# Side-chain changes in a minibinder against a DUF2846 protein

The target was a DUF2846 domain-containing protein from Cytophagales, possibly one domain of the full protein.

Target sequence: MKNKPIRKLFLIVIIFSLFSCERRKSLYIYISNESYDQKEVPINVFIDDSLYIEDTIHFSIVSNNFDSYVFKIDNGDHEVKVVTDNLIEIKEIDFPKENYLTILYRYKLLGQEGREFYKNLYGKDHGYDTVLNPKQILIGIEENQDHVMY

Starting binder, 67 residues: MIDEERFRALGLDYDEFRRFYERNRDSRPVFVDEDGRQLKELTPEEREMQEFLIAMDFVEYVEQRGQ

In silico complex, binder last:
């Protein structure tokens, strides 16, 4: 019979460790390049100044074509920083309440072909601004989503 | 709104475009608020631009399938 209390304490620590590894919510990040005029965009995502995503996001015309990422992070407030080209966007999240992020990159010019196409479709000039969407990062936050965004 | 006669004059299938438009108008965010959520109500100008962007997507779709 074992009479060392250390083994009982060790088993208790292991059991608490297993319960401490209980189901944690995940942070879901979805990234889409919606830029007609920049077919590839390098995107870096930092959480609390640590790099979590470093990727090149390709433009796709397929609806709901997001690159998806899943992370385990601590509960509490976090700073999410998205960097692409010379653009920076920052959002604060309260995790795990806010556990879904969408990141959209946009850039669209109304080039000569686009102006002609618009005129052919609508029979009028657009009232030309050569920039339809300036380069921009849009960060969306959703709560308690159980399924992938589509 | 896109003029059907003008669209057909470009040699494009208008009926297929209308189906493509209906499939895509609500599922791909084109106009979003500052949080990236799709706007529920669009102005007439925003709706026309959405339609135009989907038409550009349609042309690319047709070109890819024609290869």
């Amino acid at each position: 019979m074992k009479n060392k209390p250390i083994r009982k304490l060790f088993l208790i620590v292991i059991i608490f460790s297993l319960f401490s590894c209980e189901r944690r919510k995940s942070l879901y990040i979805y990234i889409s390049n919606e830029s007609y005029d920049q077919k590839e965009v390098p995107i870096n995502v930092f959480i609390d100044d640590s790099l979590y995503i470093e990727d090149t996001i390709h433009f796709s015309i397929v609806s709901n074509n997001f690159d998806s990422y899943v992370f385990k992070i601590d509960n509490g407030d976090h700073e999410v920083k998205v960097v692409t080209d010379n653009l920076i966007e920052i959002k604060e999240i309260d995790f795990p309440k806010e556990n879904y992020l969408t990141i959209l990159y946009r850039y669209k010019l109304l080039g000569q072909e686009g102006r002609e196409f618009y005129k052919n479709l609508y029979g009028k000039d657009h009232g030309y601004d050569t920039v339809l969407n300036p380069k921009q990062i849009l960060i969306g936050i959703e709560e308690n989503q159980d399924h992938v965004m589509y | 709104m896109i003029d059907e006669e003008r669209f057909r004059a470009l040699g494009l299938d208008y009926d297929e475009f209308r189906r493509f438009y209906e499939r895509n108008r609500d599922s791909r965010p084109v106009f979003v608020d500052e949080d990236g959520r799709q706007l529920k109500e669009l102005t007439p100008e925003e709706r026309e631009m959405q339609e135009f962007l989907i038409a550009m997507d349609f042309v690319e779709y047709v070109e890819q399938r024609g290869q």

The site comprised a helix presenting Phe117, Tyr118, Leu121 and Tyr122, strand residues including Arg106, and loops bearing Tyr36, Ile61 and Lys108. The binder met it with three helices and their adjoining loops. Every structure and binding outcome described here was computed rather than measured. Each step made two swaps in the parent, the best design up to that point.

## 1. L10R/F52K

The predicted change in binding for L10R/F52K was a decrease, and the variant could not be placed reliably. In the parent, Leu10 of the binder's first helix and Phe52 of its third both lay against the target's Phe117 and Leu121, with Phe52 also reaching Leu110, Tyr118 and Tyr122. Positive charges probably suited this hydrophobic patch poorly.

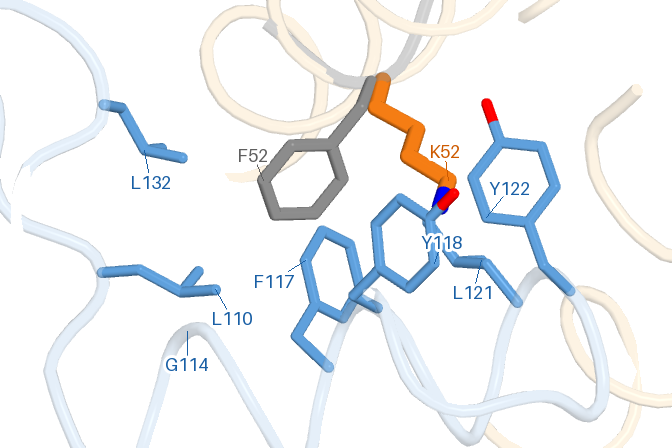
F52K overlaid on the parent's pose near target Phe117, Tyr118 and Leu121, with the old side chain gray, the new one orange and target residues blue. Each close-up shows one of several predicted models, with close polar atoms joined by dashes; only those that persist from model to model count as bonds in the text.

## 2. V30A/A55G

With V30A/A55G, the binder was predicted to hold the target less firmly, and its position became uncertain. Binder loop residue Val30 had made a backbone hydrogen bond to target Arg106, which alanine could in principle keep. Binder Ala55 had touched target Phe117; glycine removed that methyl group and may have loosened the third helix.

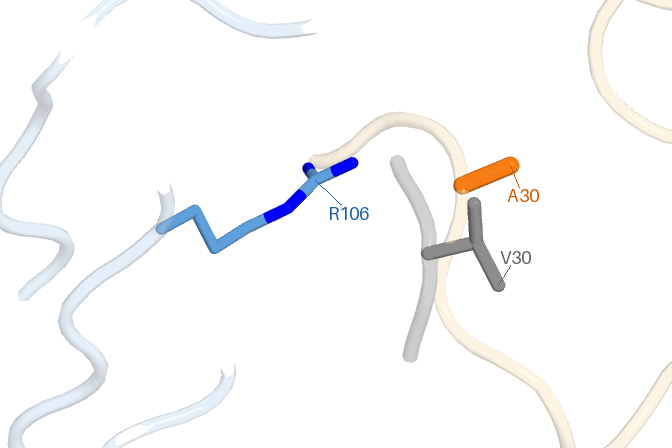
V30A beside target Arg106.

## 3. R6H/E51M

As for R6H/E51M, the binder ended up binding worse in the prediction, with no dependable placement. Its Arg6 had rested against Asn120 and Gly123 at the end of the target helix, while its Glu51 had hydrogen-bonded to target Tyr122. Histidine's shorter reach or methionine's weak hydrogen bonding could have been responsible.

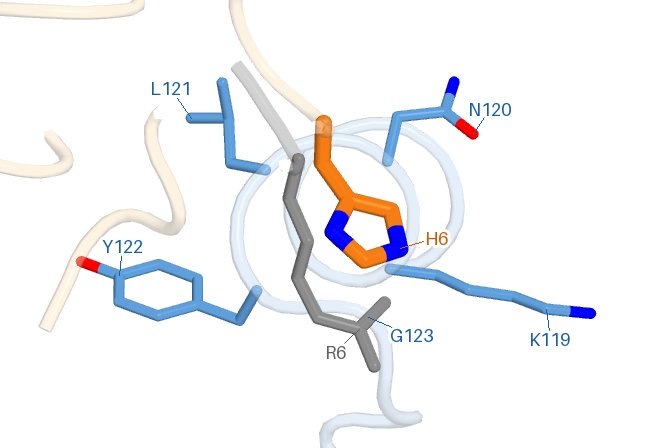
R6H near target Asn120 and Gly123.

## 4. I2T/P29V

The I2T/P29V swaps compromised predicted affinity and left the pose unresolved. Ile2, in the binder's opening loop, had covered target Leu121 and Tyr122, a role less suited to small, polar threonine. Binder Pro29 had only grazed target Glu34 and Leu104, so it had less contact to lose, although neither swap was tested alone.

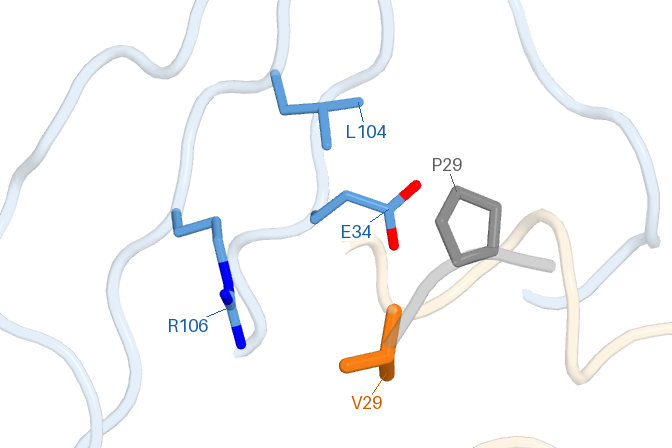
P29V near target Glu34, Leu104 and Arg106.

## 5. F52M/A55Y

Computed binding decreased with F52M/A55Y, and no trustworthy pose emerged. Methionine kept binder position 52 hydrophobic but gave up the flat ring that had lain among the target's aromatic residues. Tyrosine at binder position 55 may also have crowded target Phe117, which alanine already touched.

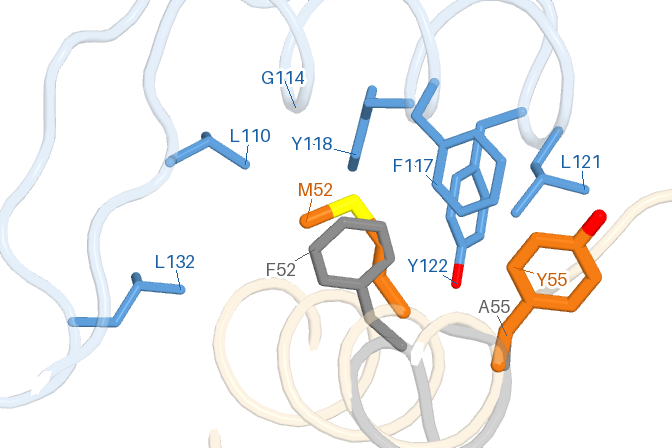
F52M and A55Y near target Phe117, Tyr118, Leu121 and Tyr122.

## 6. D3L/E34A

With D3L/E34A, the modelled binder held the target less firmly and lacked a well-defined position. In the binder's loops, Asp3 had formed a backbone-to-backbone hydrogen bond with target Leu121, and Glu34 had just brushed target Lys91. Neither contact clearly depended on an acidic side chain, so the loss remained unexplained.

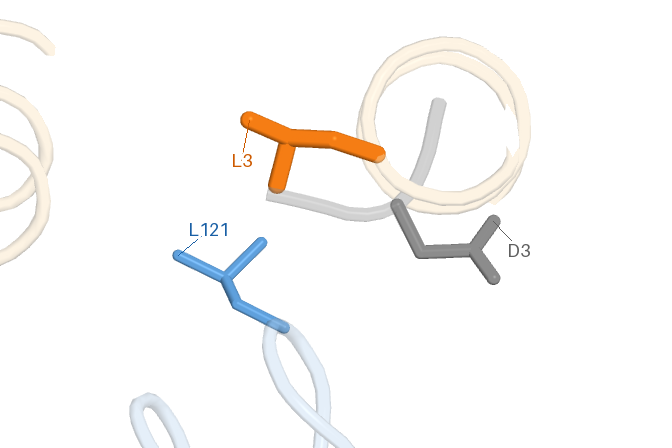
D3L beside target Leu121.

## 7. I2T/F52W

As for I2T/F52W, predicted binding ended up worse, again without a reliable pose. Tryptophan preserved aromatic character at binder position 52 but may have been too large for the space around target Phe117 and Tyr118. Since I2T had also featured in the loss at step 4, tryptophan could not be blamed alone.

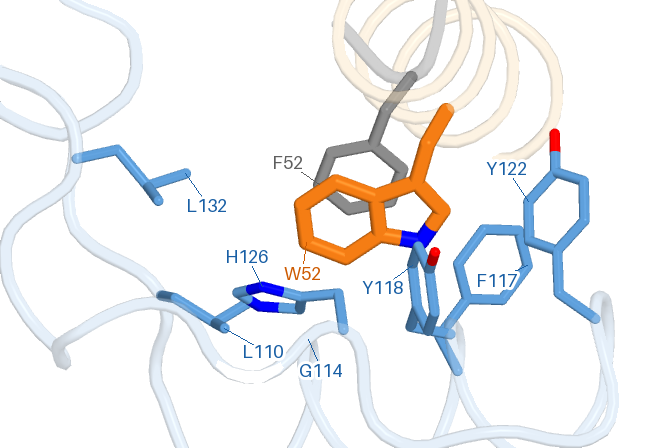
F52W near target Leu110, Phe117, Tyr118 and Tyr122.

## 8. L12F/P29E

The L12F/P29E swaps boosted predicted affinity, and the variant became the parent. Binder loop position 12 made no lasting target contact with either side chain, whereas Glu29 gained a backbone hydrogen bond to target Arg106. Removing proline frees a backbone NH, which may have helped, although valine had done the same without benefit alongside I2T.

The pose also shifted. Binder Arg28 formed a salt bridge with target Glu34, and binder Met56 and Asp57 gained backbone hydrogen bonds to target Tyr36.

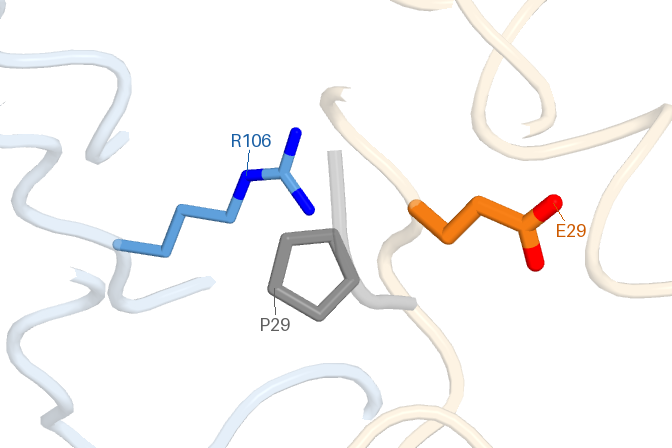
P29E beside target Arg106, with the old binder overlaid on the new pose.

## 9. L10F/E60D

For L10F/E60D, the predicted decrease in binding was large, and the pose could not be established. Binder Leu10 had lain against target Asn120, where a rigid ring might not fit. Glu60, in the binder's third helix, had touched target Tyr36, Phe59 and Ile61, and aspartate offered less reach toward that cluster.

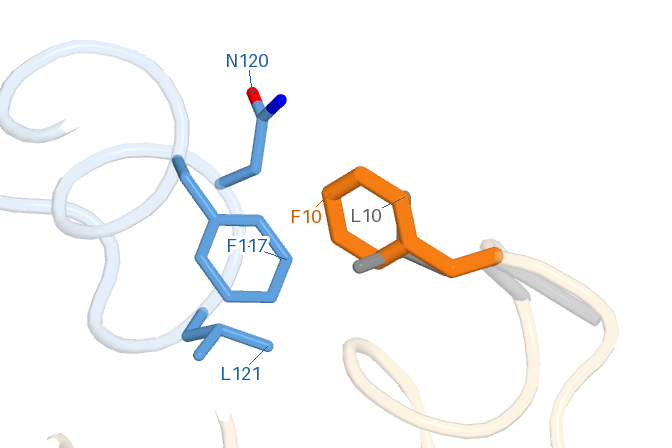
L10F overlaid on the parent's pose near target Phe117, Asn120 and Leu121.

## 10. L53K/D57E

With L53K/D57E, the binder was expected to hold the target far less firmly, and it could not be positioned with confidence. Lysine put a charge where binder Leu53 had met target Leu132. Binder Asp57 had hydrogen-bonded to target Tyr36, touched Ile61 and formed a salt bridge with Lys108. Glutamate retained the charge, but its extra length may have upset this arrangement.

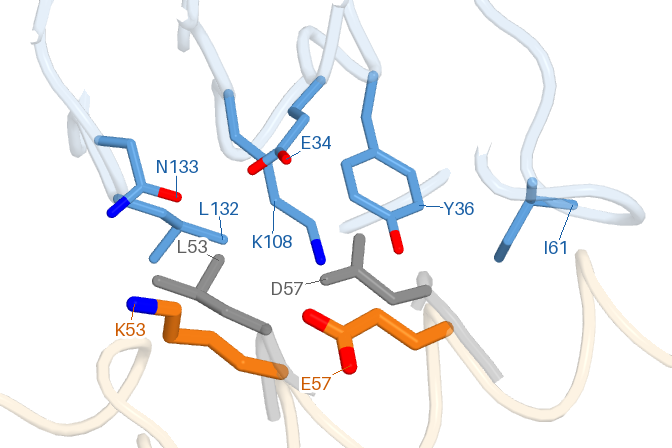
D57E and L53K near target Tyr36, Ile61, Lys108 and Leu132.

## 11. R6Y/Q64M

As for R6Y/Q64M, the binder ended up far worse in predicted binding, with its placement in doubt. Tyrosine replaced the flexible binder Arg6 beside target Gly123. Gln64, late in the binder's third helix, had hydrogen-bonded to target Ser60 and the Ile61 backbone while touching Val62. Methionine was similar in size but lacked the amide for those bonds.

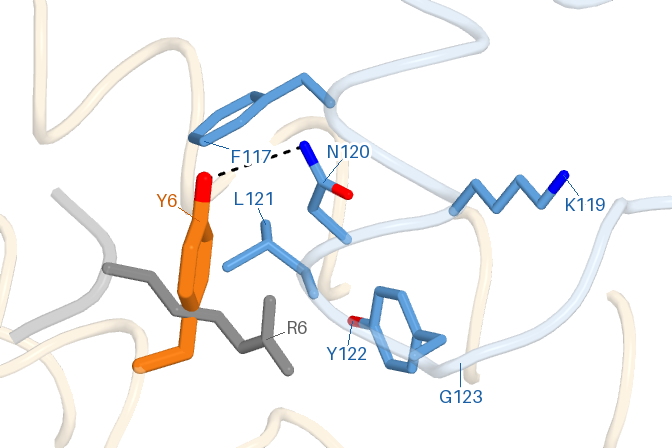
R6Y near target Asn120, Tyr122 and Gly123.

## 12. G36S/D57M

The G36S/D57M swaps compromised modelled affinity. Binder Gly36 had skimmed target Leu138, and serine made no persistent contact. Binder Met57 only grazed target Tyr36, forfeiting aspartate's hydrogen bonds and its salt bridge to target Lys108, a plausible cause of the decline. Elsewhere, binder Met56 and Gln64 lost hydrogen bonds to target Tyr36 and Ser60 respectively, and binder Glu29 approached the like-charged target Glu34.

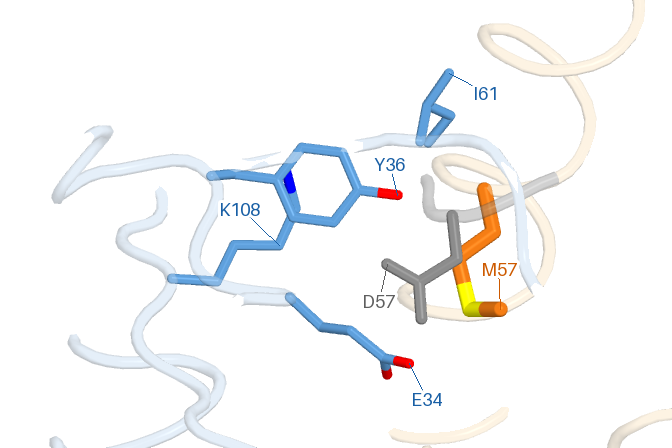
D57M near target Tyr36, Ile61 and Lys108.

## 13. R6P/Q64V

Predicted binding fell sharply with R6P/Q64V, and no credible pose remained. Proline may have distorted the binder's first helix at its contact with target Gly123. Valine at binder position 64 is a poor helix former and could not reproduce glutamine's hydrogen bonds to the target's Ser60 loop.

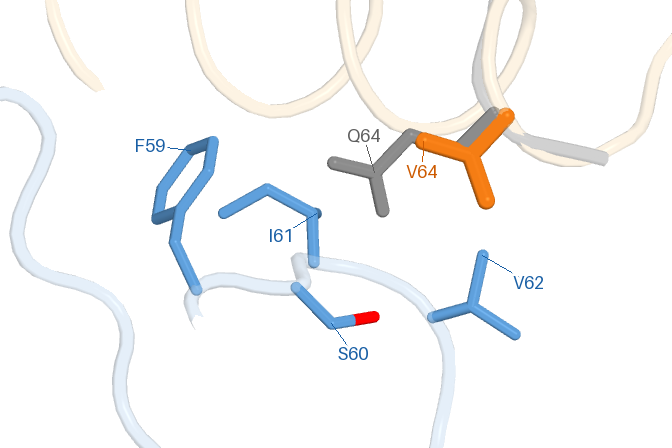
Q64V overlaid on the parent's pose near target Ser60, Ile61 and Val62.

## 14. V59F/Q64L

With V59F/Q64L, the computed hold on the target was far weaker and the pose indeterminate. Binder Val59 already touched target Phe117, so phenylalanine may have overfilled the space. Leucine was the third nonpolar replacement for binder Gln64 to accompany a large loss. This suggested that the amide mattered in this parent, though a second swap was always present.

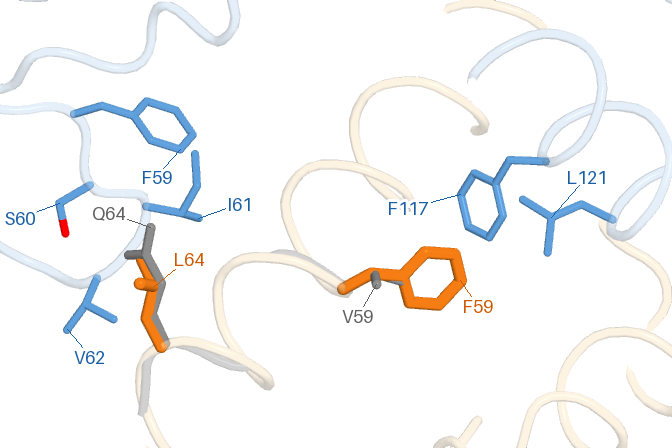
Q64L and V59F overlaid on the parent's pose near target Ser60, Ile61 and Phe117.

## 15. E29Y/Q38F

As for E29Y/Q38F, the binder ended up binding far better in the prediction and became the parent. Binder Tyr29 lay against target Glu34 and made a backbone hydrogen bond to it, replacing glutamate's bond to Arg106. Binder loop residue Gln38 had lacked a stable contact, whereas Phe38 settled against target Thr102, Gly140 and Glu142. Covering this strand surface and removing an acid near target Glu34 could both have contributed.

In the shifted pose, binder Ser27 reached target Tyr150, and binder Val30 regained its backbone bond to target Arg106. Binder Arg28 exchanged its salt bridge to target Glu34 for a hydrogen bond to the Ser60 backbone.

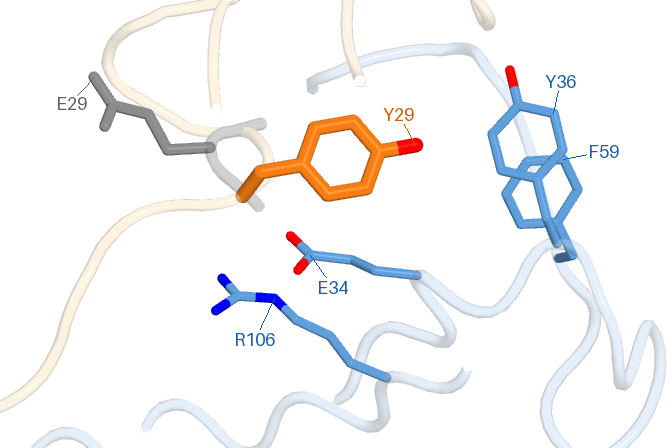
E29Y near target Glu34, Tyr36 and Arg106, with the old binder overlaid on the new pose.

## 16. A55E/M56Q

The A55E/M56Q swaps severely compromised predicted affinity, leaving no convincing placement. In the binder's third helix, Ala55 had lightly touched target Phe117 and Leu121, and Met56 had lain against target Lys108 and Phe117. Both replacements brought polar groups to a largely hydrophobic surface, where shedding water was probably costly.

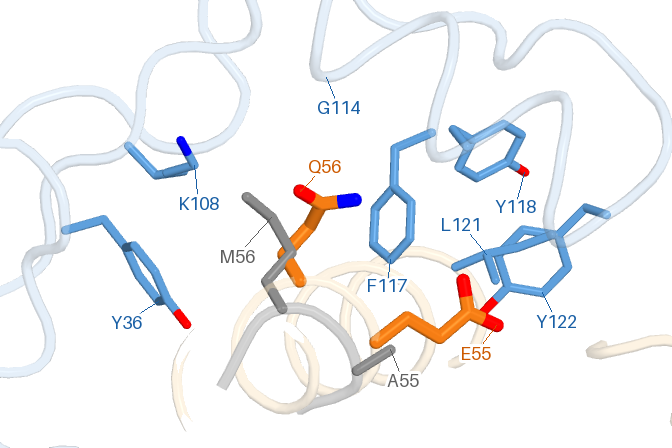
M56Q and A55E overlaid on the parent's pose near target Lys108, Phe117 and Leu121.

## 17. F7Q/E60D

For F7Q/E60D, computed binding showed a large decrease. Glutamine lost the contact that Phe7, in the binder's first helix, had made with target Leu121. Binder Asp60 left target Ile61 for Tyr36 and gained a salt bridge to Lys108, but sat near the like-charged Asp37. Binder Ile2 and Tyr29 also lost their contacts with target Tyr122 and Glu34 respectively. The new interactions, including one between binder Phe12 and target Phe117, apparently did not compensate.

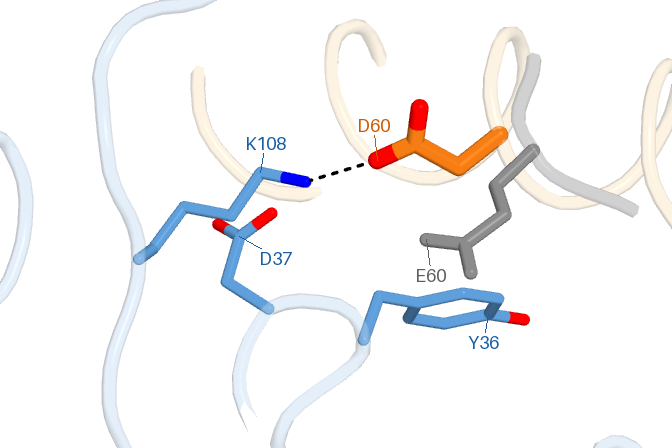
E60D near target Tyr36, Asp37 and Lys108, with the old binder overlaid on the new pose.

## 18. D26S/M56I

With D26S/M56I, the binder was predicted to hold the target more firmly, and both swaps were kept. Binder loop position 26 had no sustained target contact before or after. Binder Ile56 retained methionine's contact with target Phe117 and exchanged Lys108 for Tyr36. A branched hydrophobic side chain may have fitted well between the two rings, though an indirect contribution from binder Ser26 could not be excluded.

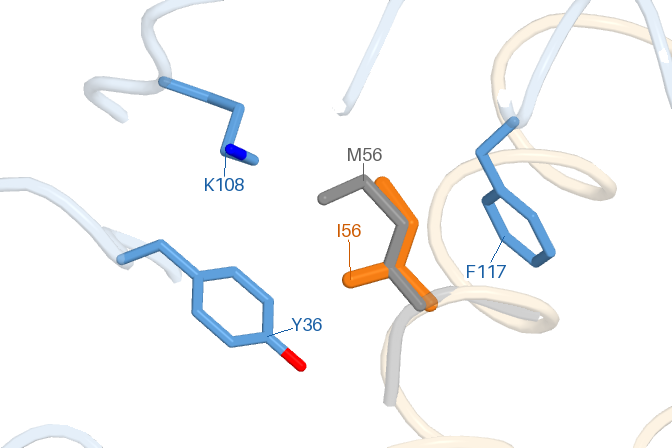
M56I near target Tyr36, Lys108 and Phe117.

## The final design and what the target favored

The design from step 18 was the best overall, carrying L12F/D26S/P29Y/Q38F/M56I. Its interface was modelled with confidence, and its predicted binding far exceeded that of the starting binder.

Final sequence: MIDEERFRALGFDYDEFRRFYERNRSSRYVFVDEDGRFLKELTPEEREMQEFLIAIDFVEYVEQRGQ

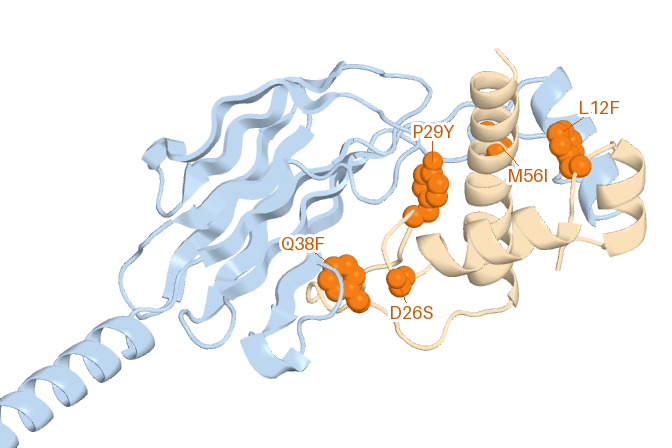
The final complex, with the target pale blue, the binder pale orange and side chains that differ from the start as orange spheres.

Because swaps came in pairs, preferences at single positions remained inferences. The predictions favored hydrophobic cover for the target helix around Phe117 and Leu121, supplied by binder Ile2, Phe7, Leu10, Phe52, Ile56 and Val59, with a small alanine at 55. They also favored aromatic side chains in the binder's loop, Tyr29 against target Glu34 and Phe38 across the target strands.

Polar contacts completed the predicted interface. Binder Glu48 hydrogen-bonded to target Tyr118 and paired with Lys124, binder Glu51 bonded to target Tyr122, and binder Asp57 to target Tyr36. In the loop, binder Val30 made a backbone bond to target Arg106, and binder Arg37 paired with target Glu98.

The predictions argued against charged or polar replacements on the binder's hydrophobic face, larger rings at positions 10, 52, 55 or 59, and glycine or proline within its contacting helices. They likewise favored keeping Arg6, Asp57 and Glu60 and, at least in the intermediate pose, the amide of Gln64.